# Shaping an antibody Fv against a bacterial S4 domain protein

The surface considered here belongs to a bacterial RNA-binding S4 domain-containing protein. It joins helices bearing aromatic and basic side chains to loops that include both ends of the chain.

Target sequence: MIRLGQFLKFANLAETGGMARELIAEGAVSVNGEKETRRGRQLHPGDVVTVRSGDQQVTETVDLSGEIDVPW

Starting Fv: VH: EVQLVQSGAEVKKPGSSVKVSCKASGGFNSSIIISWVRQAPGQGLEWMGAIIPVYGRTNYAQKFQGRVTITADESTSTAYMELSSLRSEDTAVYYCARKLVFSINLEYWGQGTLVTVSS VL: NFMLTQPHSVSESPGKTVTISCTRSSGSIGDNDVQWYQQRPGSAPTTVIYENDERPSGVPDRFSGSIDSSSNSASLTISGLKTEDEADYYCQSYDDSIKSLIFGGGTKLTVL

The predicted pose of the binder on its target:
């Protein structure tokens, strides 16, 4: 099970776990196009996570096969 | 309910290899990492490496790079750790442990496998 | 890469409170979550605290965890000590630079 807050940190969408928590609580994060405010939201491979800041946004897909760094 | 059941204790000679198995009763999915941690008698815990079984992705602690090989067989829900060129310092209890891919919490542990290296 | 340093042993009487420290040698303790494991003699470790201060189901609320950025450390606090709490305790985190789980050296808790 992949928790949203953990993913944000390790996919470099947030620099720290604290930052990830803040982004989620502020409503800056969407999963598969829907706003998510639970840092414990479960993610699956293929899910698409978007973080918004003003007019900018960064999108990352959960892909464990080779590209995303994981905390071993 | 997740249970990790490891193979039995082994006695090995210096220079040989050992392969310890770890069967996960709940099976493997793409969110699971199996880690291997050892503990020499009277000593602390030492992380050796890990595998994402579904993808076959591995990572090894630098100390064991070149001597450890971690594999998994998804069809039998079993991970393996093989340590080669054994020395007396490798005498330890070897644990497998399960964590979720983006967690660093080793949530479930196997019972441990004592490997004794003696001449 | 960093080390996590724990006292070798601590002791305290039943009913009292003990705190076990875990100091990170370089980088920030806040960079990655800290876990605490309890290991009784002859048994595998079990998690008593994860994500700095979360308790797994079944762990009594007299176990608590915290981090302190000023001392660059994590702490496990056990209140209302019971003789069953006598065990070895390990802190653990993750070193991003070497992509490895890092354990503290362990602390033997004796309940007198």
């Amino acid at each position: 099970m992949i928790r949203l807050g953990q993913f944000l940190k390790f996919a470099n969408l947030a620099e720290t776990g604290g930052m990830a928590r803040e982004l989620i609580a502020e409503g800056a994060v969407s999963v598969n196009g829907e706003k998510e405010t639970r840092r414990g939201r479960q993610l699956h491979p293929g899910d698409v996570v978007t973080v918004r800041s003003g007019d900018q946004q960064v999108t990352e897909t959960v892909d464990l096969s080779g590209e995303i760094d994981v905390p071993w | 309910e997740v249970q990790l059941v490891q193979s039995g204790a082994e006695v090995k000679k210096p220079g040989s290899s050992v392969k310890v198995s770890c069967k996960a009763s709940g099976g493997f999915n793409s969110s699971i990492i199996i880690s291997w941690v050892r503990q020499a008698p009277g000593q602390g815990l030492e992380w050796m490496g890990a595998i994402i079984p579904v993808y076959g992705r591995t990572n090894y602690a630098q100390k064991f790079q070149g001597r450890v090989t971690i594999t998994a067989d998804e069809s039998t829900s079993t991970a393996y750790m093989e340590l080669s060129s054994l020395r007396s310092e490798d005498t330890a209890v070897y644990y497998c442990a399960r964590k979720l891919v983006f967690s660093i919490n080793l949530e479930y542990w196997g019972q441990g496998t004592l490997v004794t290296v003696s001449s | 890469n960093f080390m996590l340093t724990q006292p070798h042993s601590v002791s305290e009487s039943p009913g009292k409170t003990v705190t076990i420290s875990c100091t990170r040698s370089s980088g920030s303790i806040g960079d990655n979550d800290v876990q605490w494991y309890q290991q009784r003699p002859g048994s595998a470790p079990t998690t008593v605290i994860y994500e700095n201060d979360e308790r797994p189901s079944g762990v009594p609320d007299r176990f608590s965890g915290s981090i302190d950025s000023s001392s660059n450390s994590a702490s496990l606090t056990i209140s209302g000590l019971k003789t069953e709490d006598e065990a070895d305790y390990y802190c653990q985190s993750y070193d991003d630079s070497i992509k490895s789980l890092i354990f503290g050296g362990g602390t033997k808790l004796t309940v007198l």

Numbering is sequential along each chain and follows no antibody scheme. Binder residues carry the prefix H: (heavy) or L: (light), and target residues carry none. All structures and binding outcomes here are computed predictions, not laboratory measurements. Each round alters the working design, the best so far, which is initially the starting Fv.

## The heavy-chain loops and CDR-L3

Round 1 introduces H:L100->M/H:F102->N/H:I104->P, which is predicted to be neutral for binding. CDR-H3 trades an aromatic ring for an amide and acquires a backbone-restricting proline. Neither the starting Fv nor the variant is placed reliably on the target, so contacts cannot be compared. The starting Fv is kept.

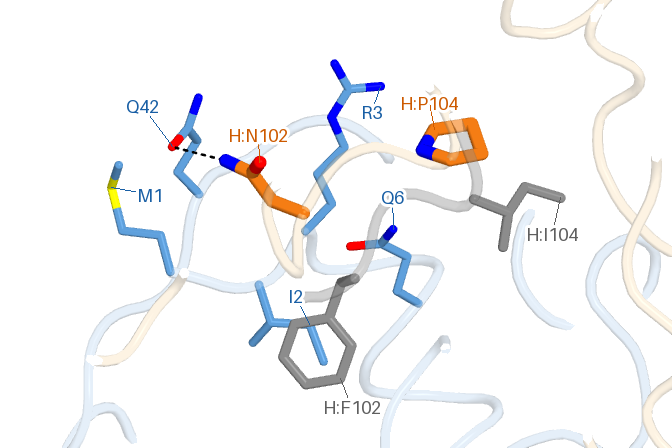
H:F102->N and H:I104->P near target M1, I2, R3 and Q6, with the old binder overlaid on the new pose, old side chains gray, new ones orange and target residues blue. In every panel, a dashed line is a polar contact in that particular model; a bond that most other predictions lack is treated as absent in the text.

Under L:Y94->V in round 2, predicted affinity goes down. No dependable contacts explain this, but the single change suggests that the tyrosine's ring or hydroxyl is useful in CDR-L3.

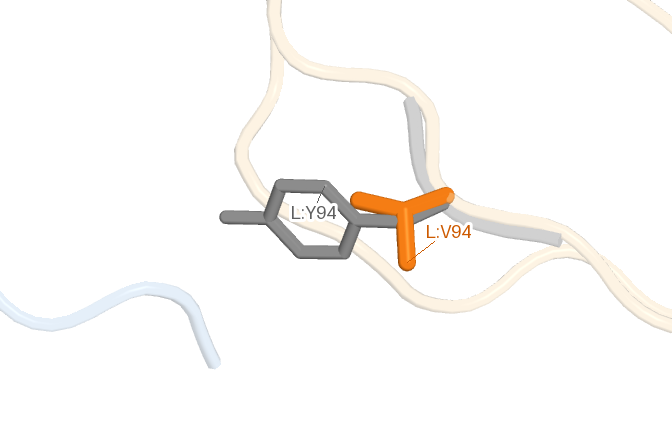
L:Y94->V, with the old binder overlaid on the new pose and no target residue near enough to draw.

In round 3, the binder bearing H:I52->V/H:N59->F/H:V101->E is expected to stick less well than the working design. Putting a charge at a hydrophobic CDR-H3 position may be costly, but the pose is uncertain and the CDR-H2 substitutions could equally be responsible.

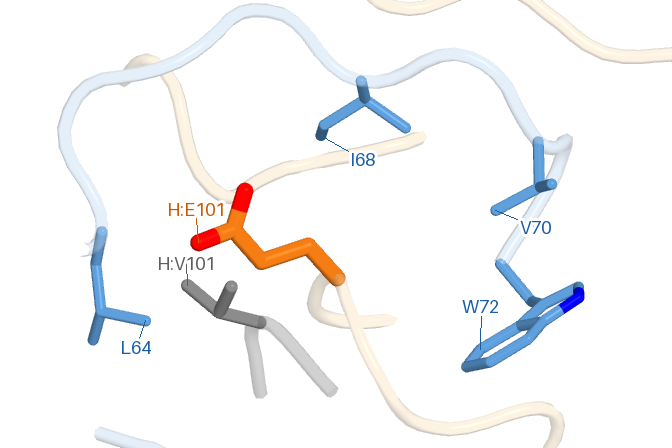
H:V101->E near target L64, I68, V70 and W72.

Round 4 brings H:S30->Y/H:N59->Y/H:S103->H, computed to be detrimental to binding. Each heavy-chain loop gains a ring in place of a small polar group, and the added bulk yields no well-defined interface.

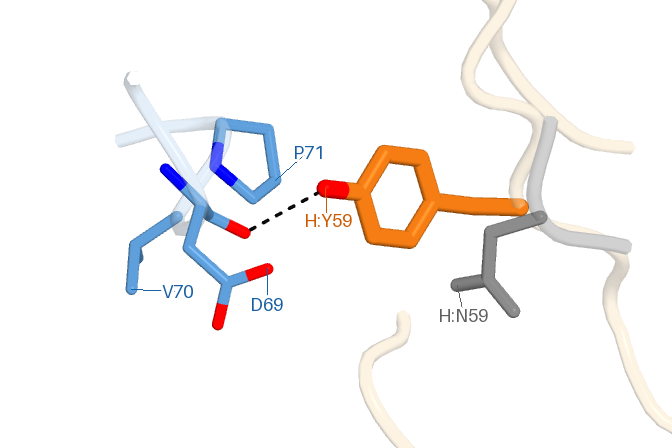
H:N59->Y near target D69, V70 and P71, with the old binder overlaid on the new pose.

With H:I33->V in round 5, modelled affinity holds steady. This CDR-H1 side chain loses a carbon but stays branched and hydrophobic, and the Fv's placement remains unresolved.

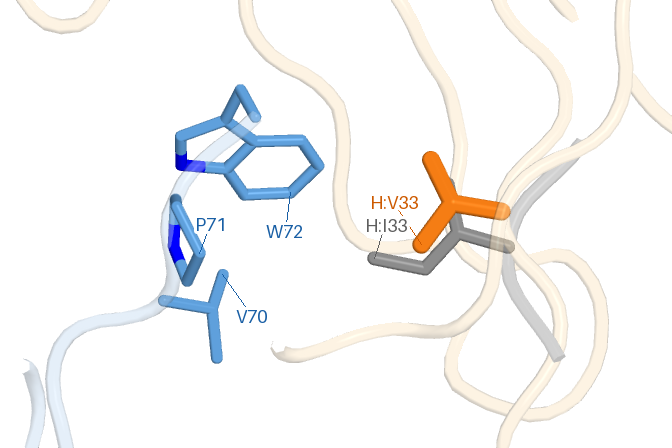
H:I33->V near target V70, P71 and W72.

The round 6 binder, carrying H:S103->Y, is predicted to bind about as well as the working design. A large ring appears tolerated at this CDR-H3 position, though no partner can be assigned to it.

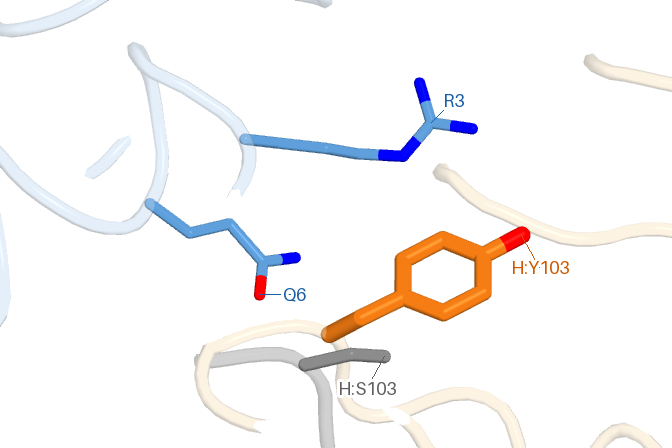
H:S103->Y near target R3 and Q6.

In round 7, H:K99->Q is predicted to harm binding. Glutamine keeps this CDR-H3 position polar but lacks lysine's charge and reach. Either might matter, and there is no trustworthy pose to distinguish them.

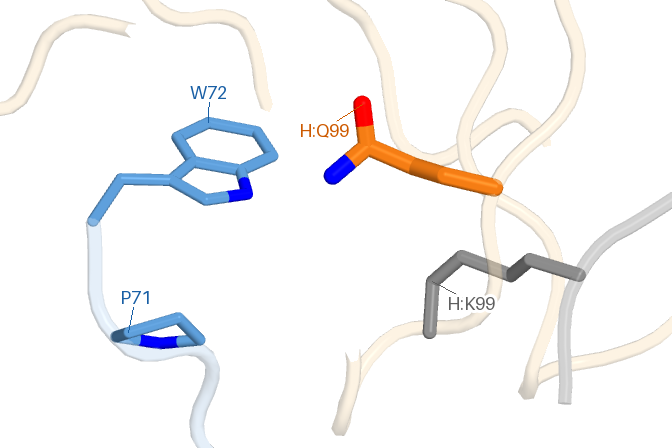
H:K99->Q near target P71 and W72.

Under H:A50->R/H:I52->M/H:R57->W in round 8, computed affinity falls. CDR-H2 becomes bulkier and its positive charge moves. Crowding is conceivable, but the complex is too uncertain to show a cause.

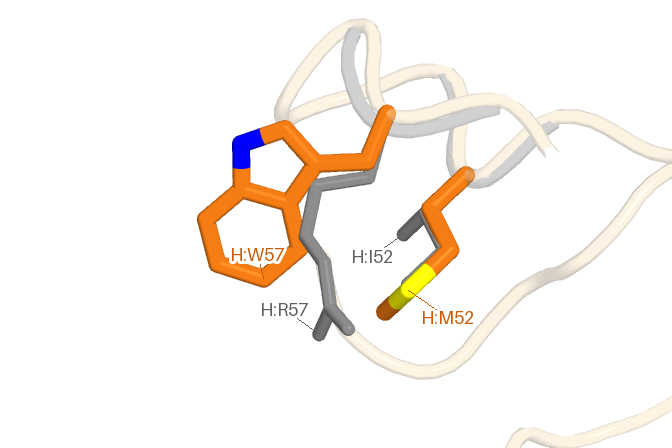
H:R57->W and H:I52->M, with the old binder overlaid on the new pose and no target residue within drawing range.

Bearing H:S103->M, the round 9 binder is expected to hold the target as well as the working design. A flexible hydrophobic side chain does no more than tyrosine to settle the pose.

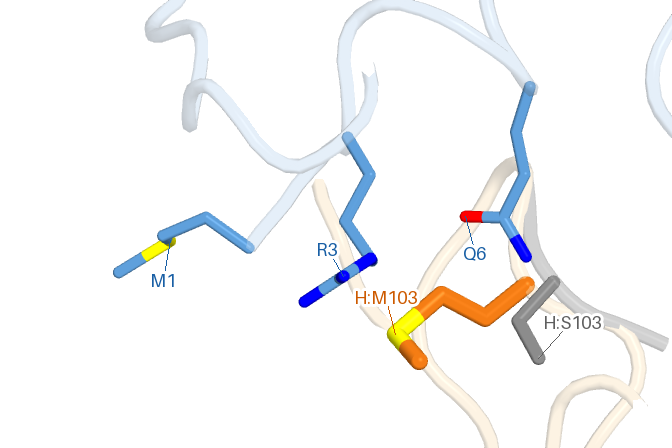
H:S103->M near target M1, R3 and Q6.

Round 10 combines H:I33->V/L:Y94->V/L:L101->I and is modelled as detrimental to binding. Reliable contacts are again absent. Loss of L:Y94 is the likeliest cause, since it is unfavorable alone while H:I33->V is neutral. The starting Fv remains the working design.

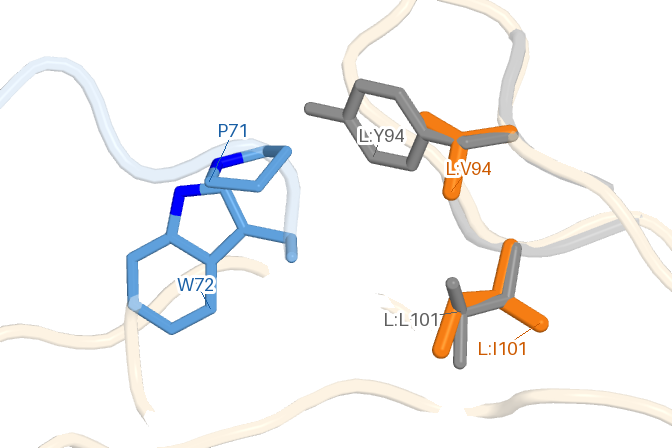
L:Y94->V and L:L101->I near target P71 and W72, with the old binder overlaid on the new pose.

## Around the target's C-terminal tail

Under H:Y55->R in round 11, predicted affinity goes up. The Fv now takes a defined position, with the CDR-H2 arginine grazing target L64 and G66. Its long, flexible, hydrogen-bonding side chain may suit exposed loop backbone better than a rigid ring, although such light contact explains the gain only partly. The substitution is carried forward.

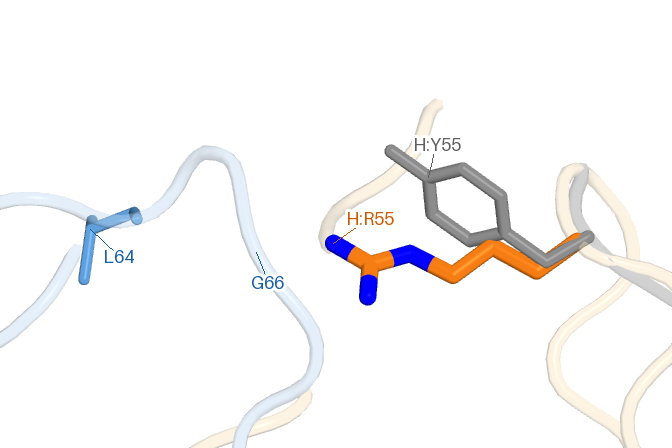
H:Y55->R near target L64 and G66, with the old binder overlaid on the new pose.

In round 12, the binder bearing H:N59->W/H:F102->N/L:Y94->L is predicted to stick far worse than the working design. Beforehand, H:N59 rests against target W72, and H:F102 nestles among I2, Q6, F10, L64 and I68. L:Y94 lies against P71 and W72 and hydrogen-bonds to the W72 backbone. The variant loses its defined pose and is discarded. Removing aromatic rings from largely hydrophobic surroundings is a plausible cause, as is crowding W72 with another tryptophan.

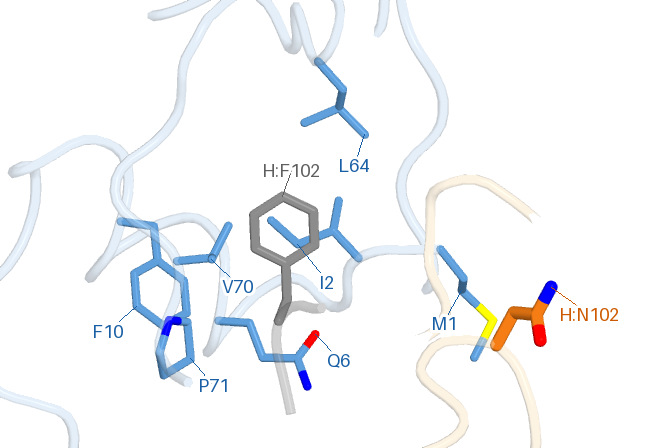
H:F102->N among target I2, Q6, F10, L64 and V70, with the variant overlaid on the earlier design's pose.

Round 13 makes H:I51->L/H:V54->I/L:K99->N, computed to be beneficial for binding. In CDR-L3, the L:K99 salt bridge to target D69 gives way to asparagine resting against W72. H:L51 lacks the isoleucine's faint touch on W72, and neither H:V54 nor H:I54 makes lasting contact.

Elsewhere, H:R55 settles against G66, H:L100 against M1 and H:F102 against F7. Lost are the packing of H:A50 with W72, the H:R57 salt bridge to E67 and a backbone hydrogen bond between L:D31 and K9. Better packing may outweigh the lost charge pairs, but no single substitution can be credited. All three enter the working design.

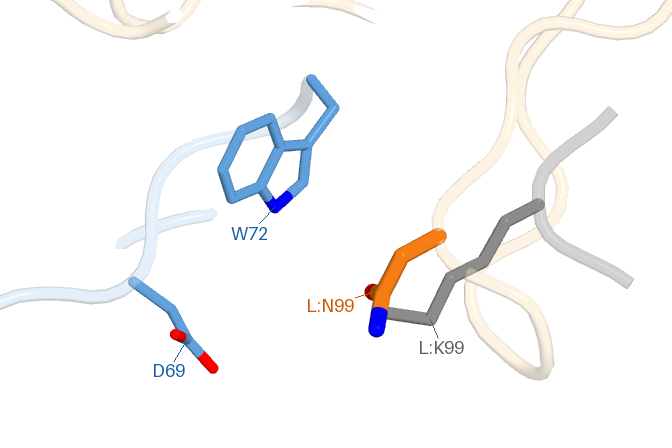
L:K99->N near target D69 and W72.

## CDR-L1 and the target's glycine pair

With L:G30->D in round 14, modelled affinity rises. The glycine makes a backbone-to-backbone hydrogen bond with target G18, whereas the aspartate bonds in this way to both G17 and G18. Since the new contact uses the main chain, aspartate may help by restraining a flexible loop, and its charge may also suit the nearby basic surface. It is retained.

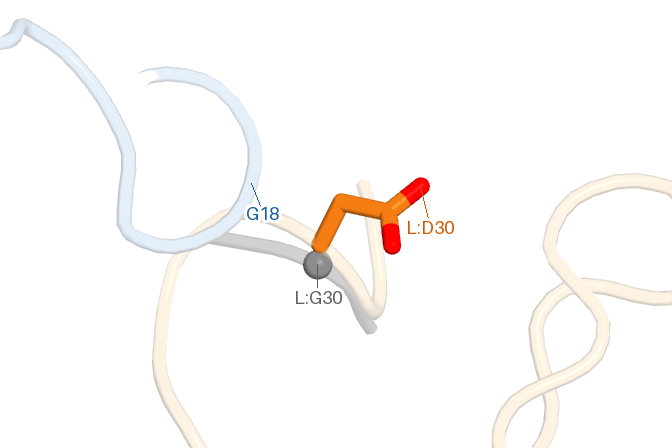
L:G30->D near target G18.

## The base of CDR-H3 and the target's termini

The round 15 binder, bearing H:L51->I/H:K99->R/L:N99->K, is expected to bind far more weakly than the working design. Before the change, H:K99 hydrogen-bonds to the target P71 backbone and lies along W72, which L:N99 also contacts and H:L51 brushes. Afterwards the Fv cannot be placed with confidence. Two substitutions restore residues compatible with a defined pose in round 11, casting suspicion on H:R99, whose broad guanidinium group may not fit. Its effect is not isolated, however.

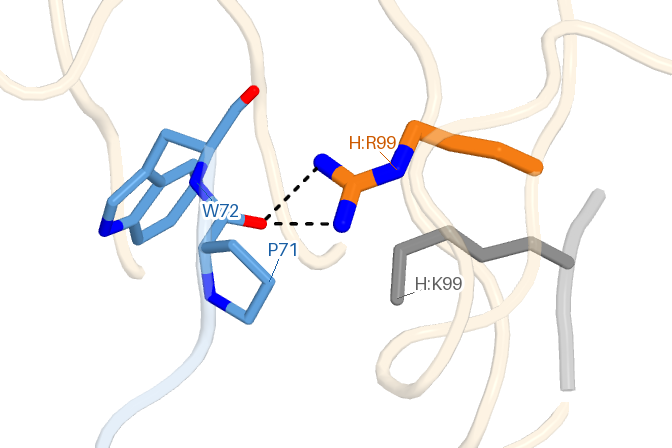
H:K99->R near target P71 and W72.

In round 16, H:L100->F is predicted to be strongly detrimental to binding. Both side chains contact target M1, and H:A50 and L:L101 even gain packing against W72, so the contacts do not explain the loss. A rigid ring may fit the loop less well than leucine, which stays.

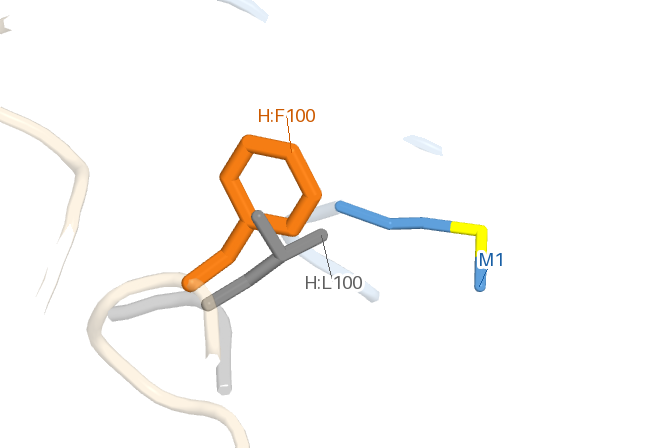
H:L100->F near target M1.

## The flanks at CDR-L2 and CDR-H1

Under L:E54->Q in round 17, computed affinity drops sharply. The CDR-L2 glutamate forms salt bridges with target R3 and R39 and lies against R39, while glutamine keeps no stable contact. L:E51 and L:N52 also lose their hold on R21, and new salt bridges from L:D30 to R21 and L:D33 to R39 apparently fail to compensate. Glutamine is nearly the same size as glutamate, which points to charge as the important property. L:E54 is kept.

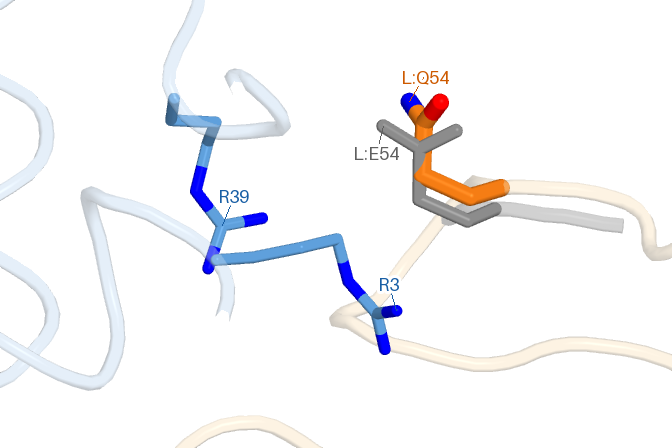
L:E54->Q near target R3 and R39.

In round 18, the binder bearing H:S30->L is predicted to stick about as well as the working design. The CDR-H1 serine only skims target L64, whereas leucine packs against it. This added hydrophobic contact brings no evident benefit, and the substitution is not adopted.

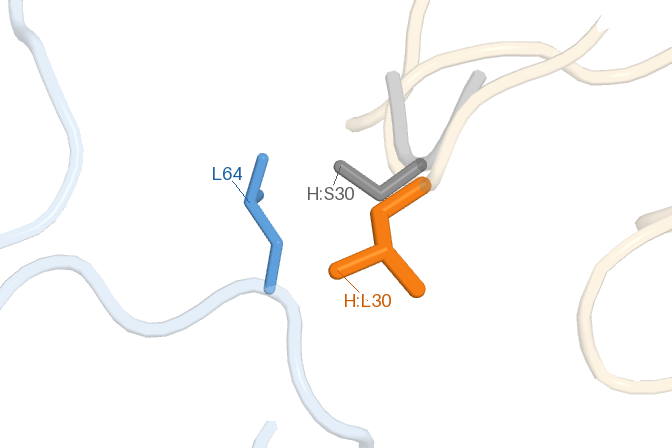
H:S30->L near target L64.

## The interface as a whole

The best design comes from round 14 and carries H:I51->L/H:V54->I/H:Y55->R/L:G30->D/L:K99->N. Its predicted binding is far better than that of the starting Fv, and its interface is modelled with confidence.

Final Fv: VH: EVQLVQSGAEVKKPGSSVKVSCKASGGFNSSIIISWVRQAPGQGLEWMGALIPIRGRTNYAQKFQGRVTITADESTSTAYMELSSLRSEDTAVYYCARKLVFSINLEYWGQGTLVTVSS VL: NFMLTQPHSVSESPGKTVTISCTRSSGSIDDNDVQWYQQRPGSAPTTVIYENDERPSGVPDRFSGSIDSSSNSASLTISGLKTEDEADYYCQSYDDSINSLIFGGGTKLTVL

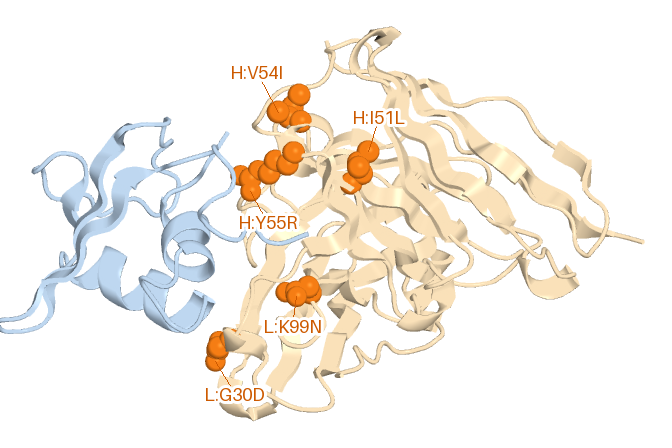
The whole final complex, with the target pale blue, the binder pale orange and side chains that differ from the start as orange spheres.

The predictions favor a binder that encloses the target's tail. Target W72 is surrounded by H:I52, H:R57, H:N59, H:K99, L:Y94 and L:N99, with the lysine and tyrosine also hydrogen-bonding to the tail's backbone. A long donor, H:R55, reaches the L64 backbone. Alongside, hydrophobic CDR-H3 side chains cover nonpolar surface: aromatic H:F102 meets I2, F7, F10, I68 and V70, while aliphatic H:L100, H:V101 and H:I104 together cover M1, V70, F10 and P71.

Against the basic surface, the predictions favor light-chain carboxylates, most clearly L:E54 between R3 and R39. L:E51 also pairs with R3, L:D53 with R39, L:D33 with R21 and L:D96 with K9, and L:D30 is preferred to glycine opposite G17 and G18.

The predictions disfavor neutralizing L:E54, shrinking L:Y94, replacing H:K99 or exchanging H:L100 for phenylalanine, and they show no gain from the larger side chains tried at H:S30 and H:S103.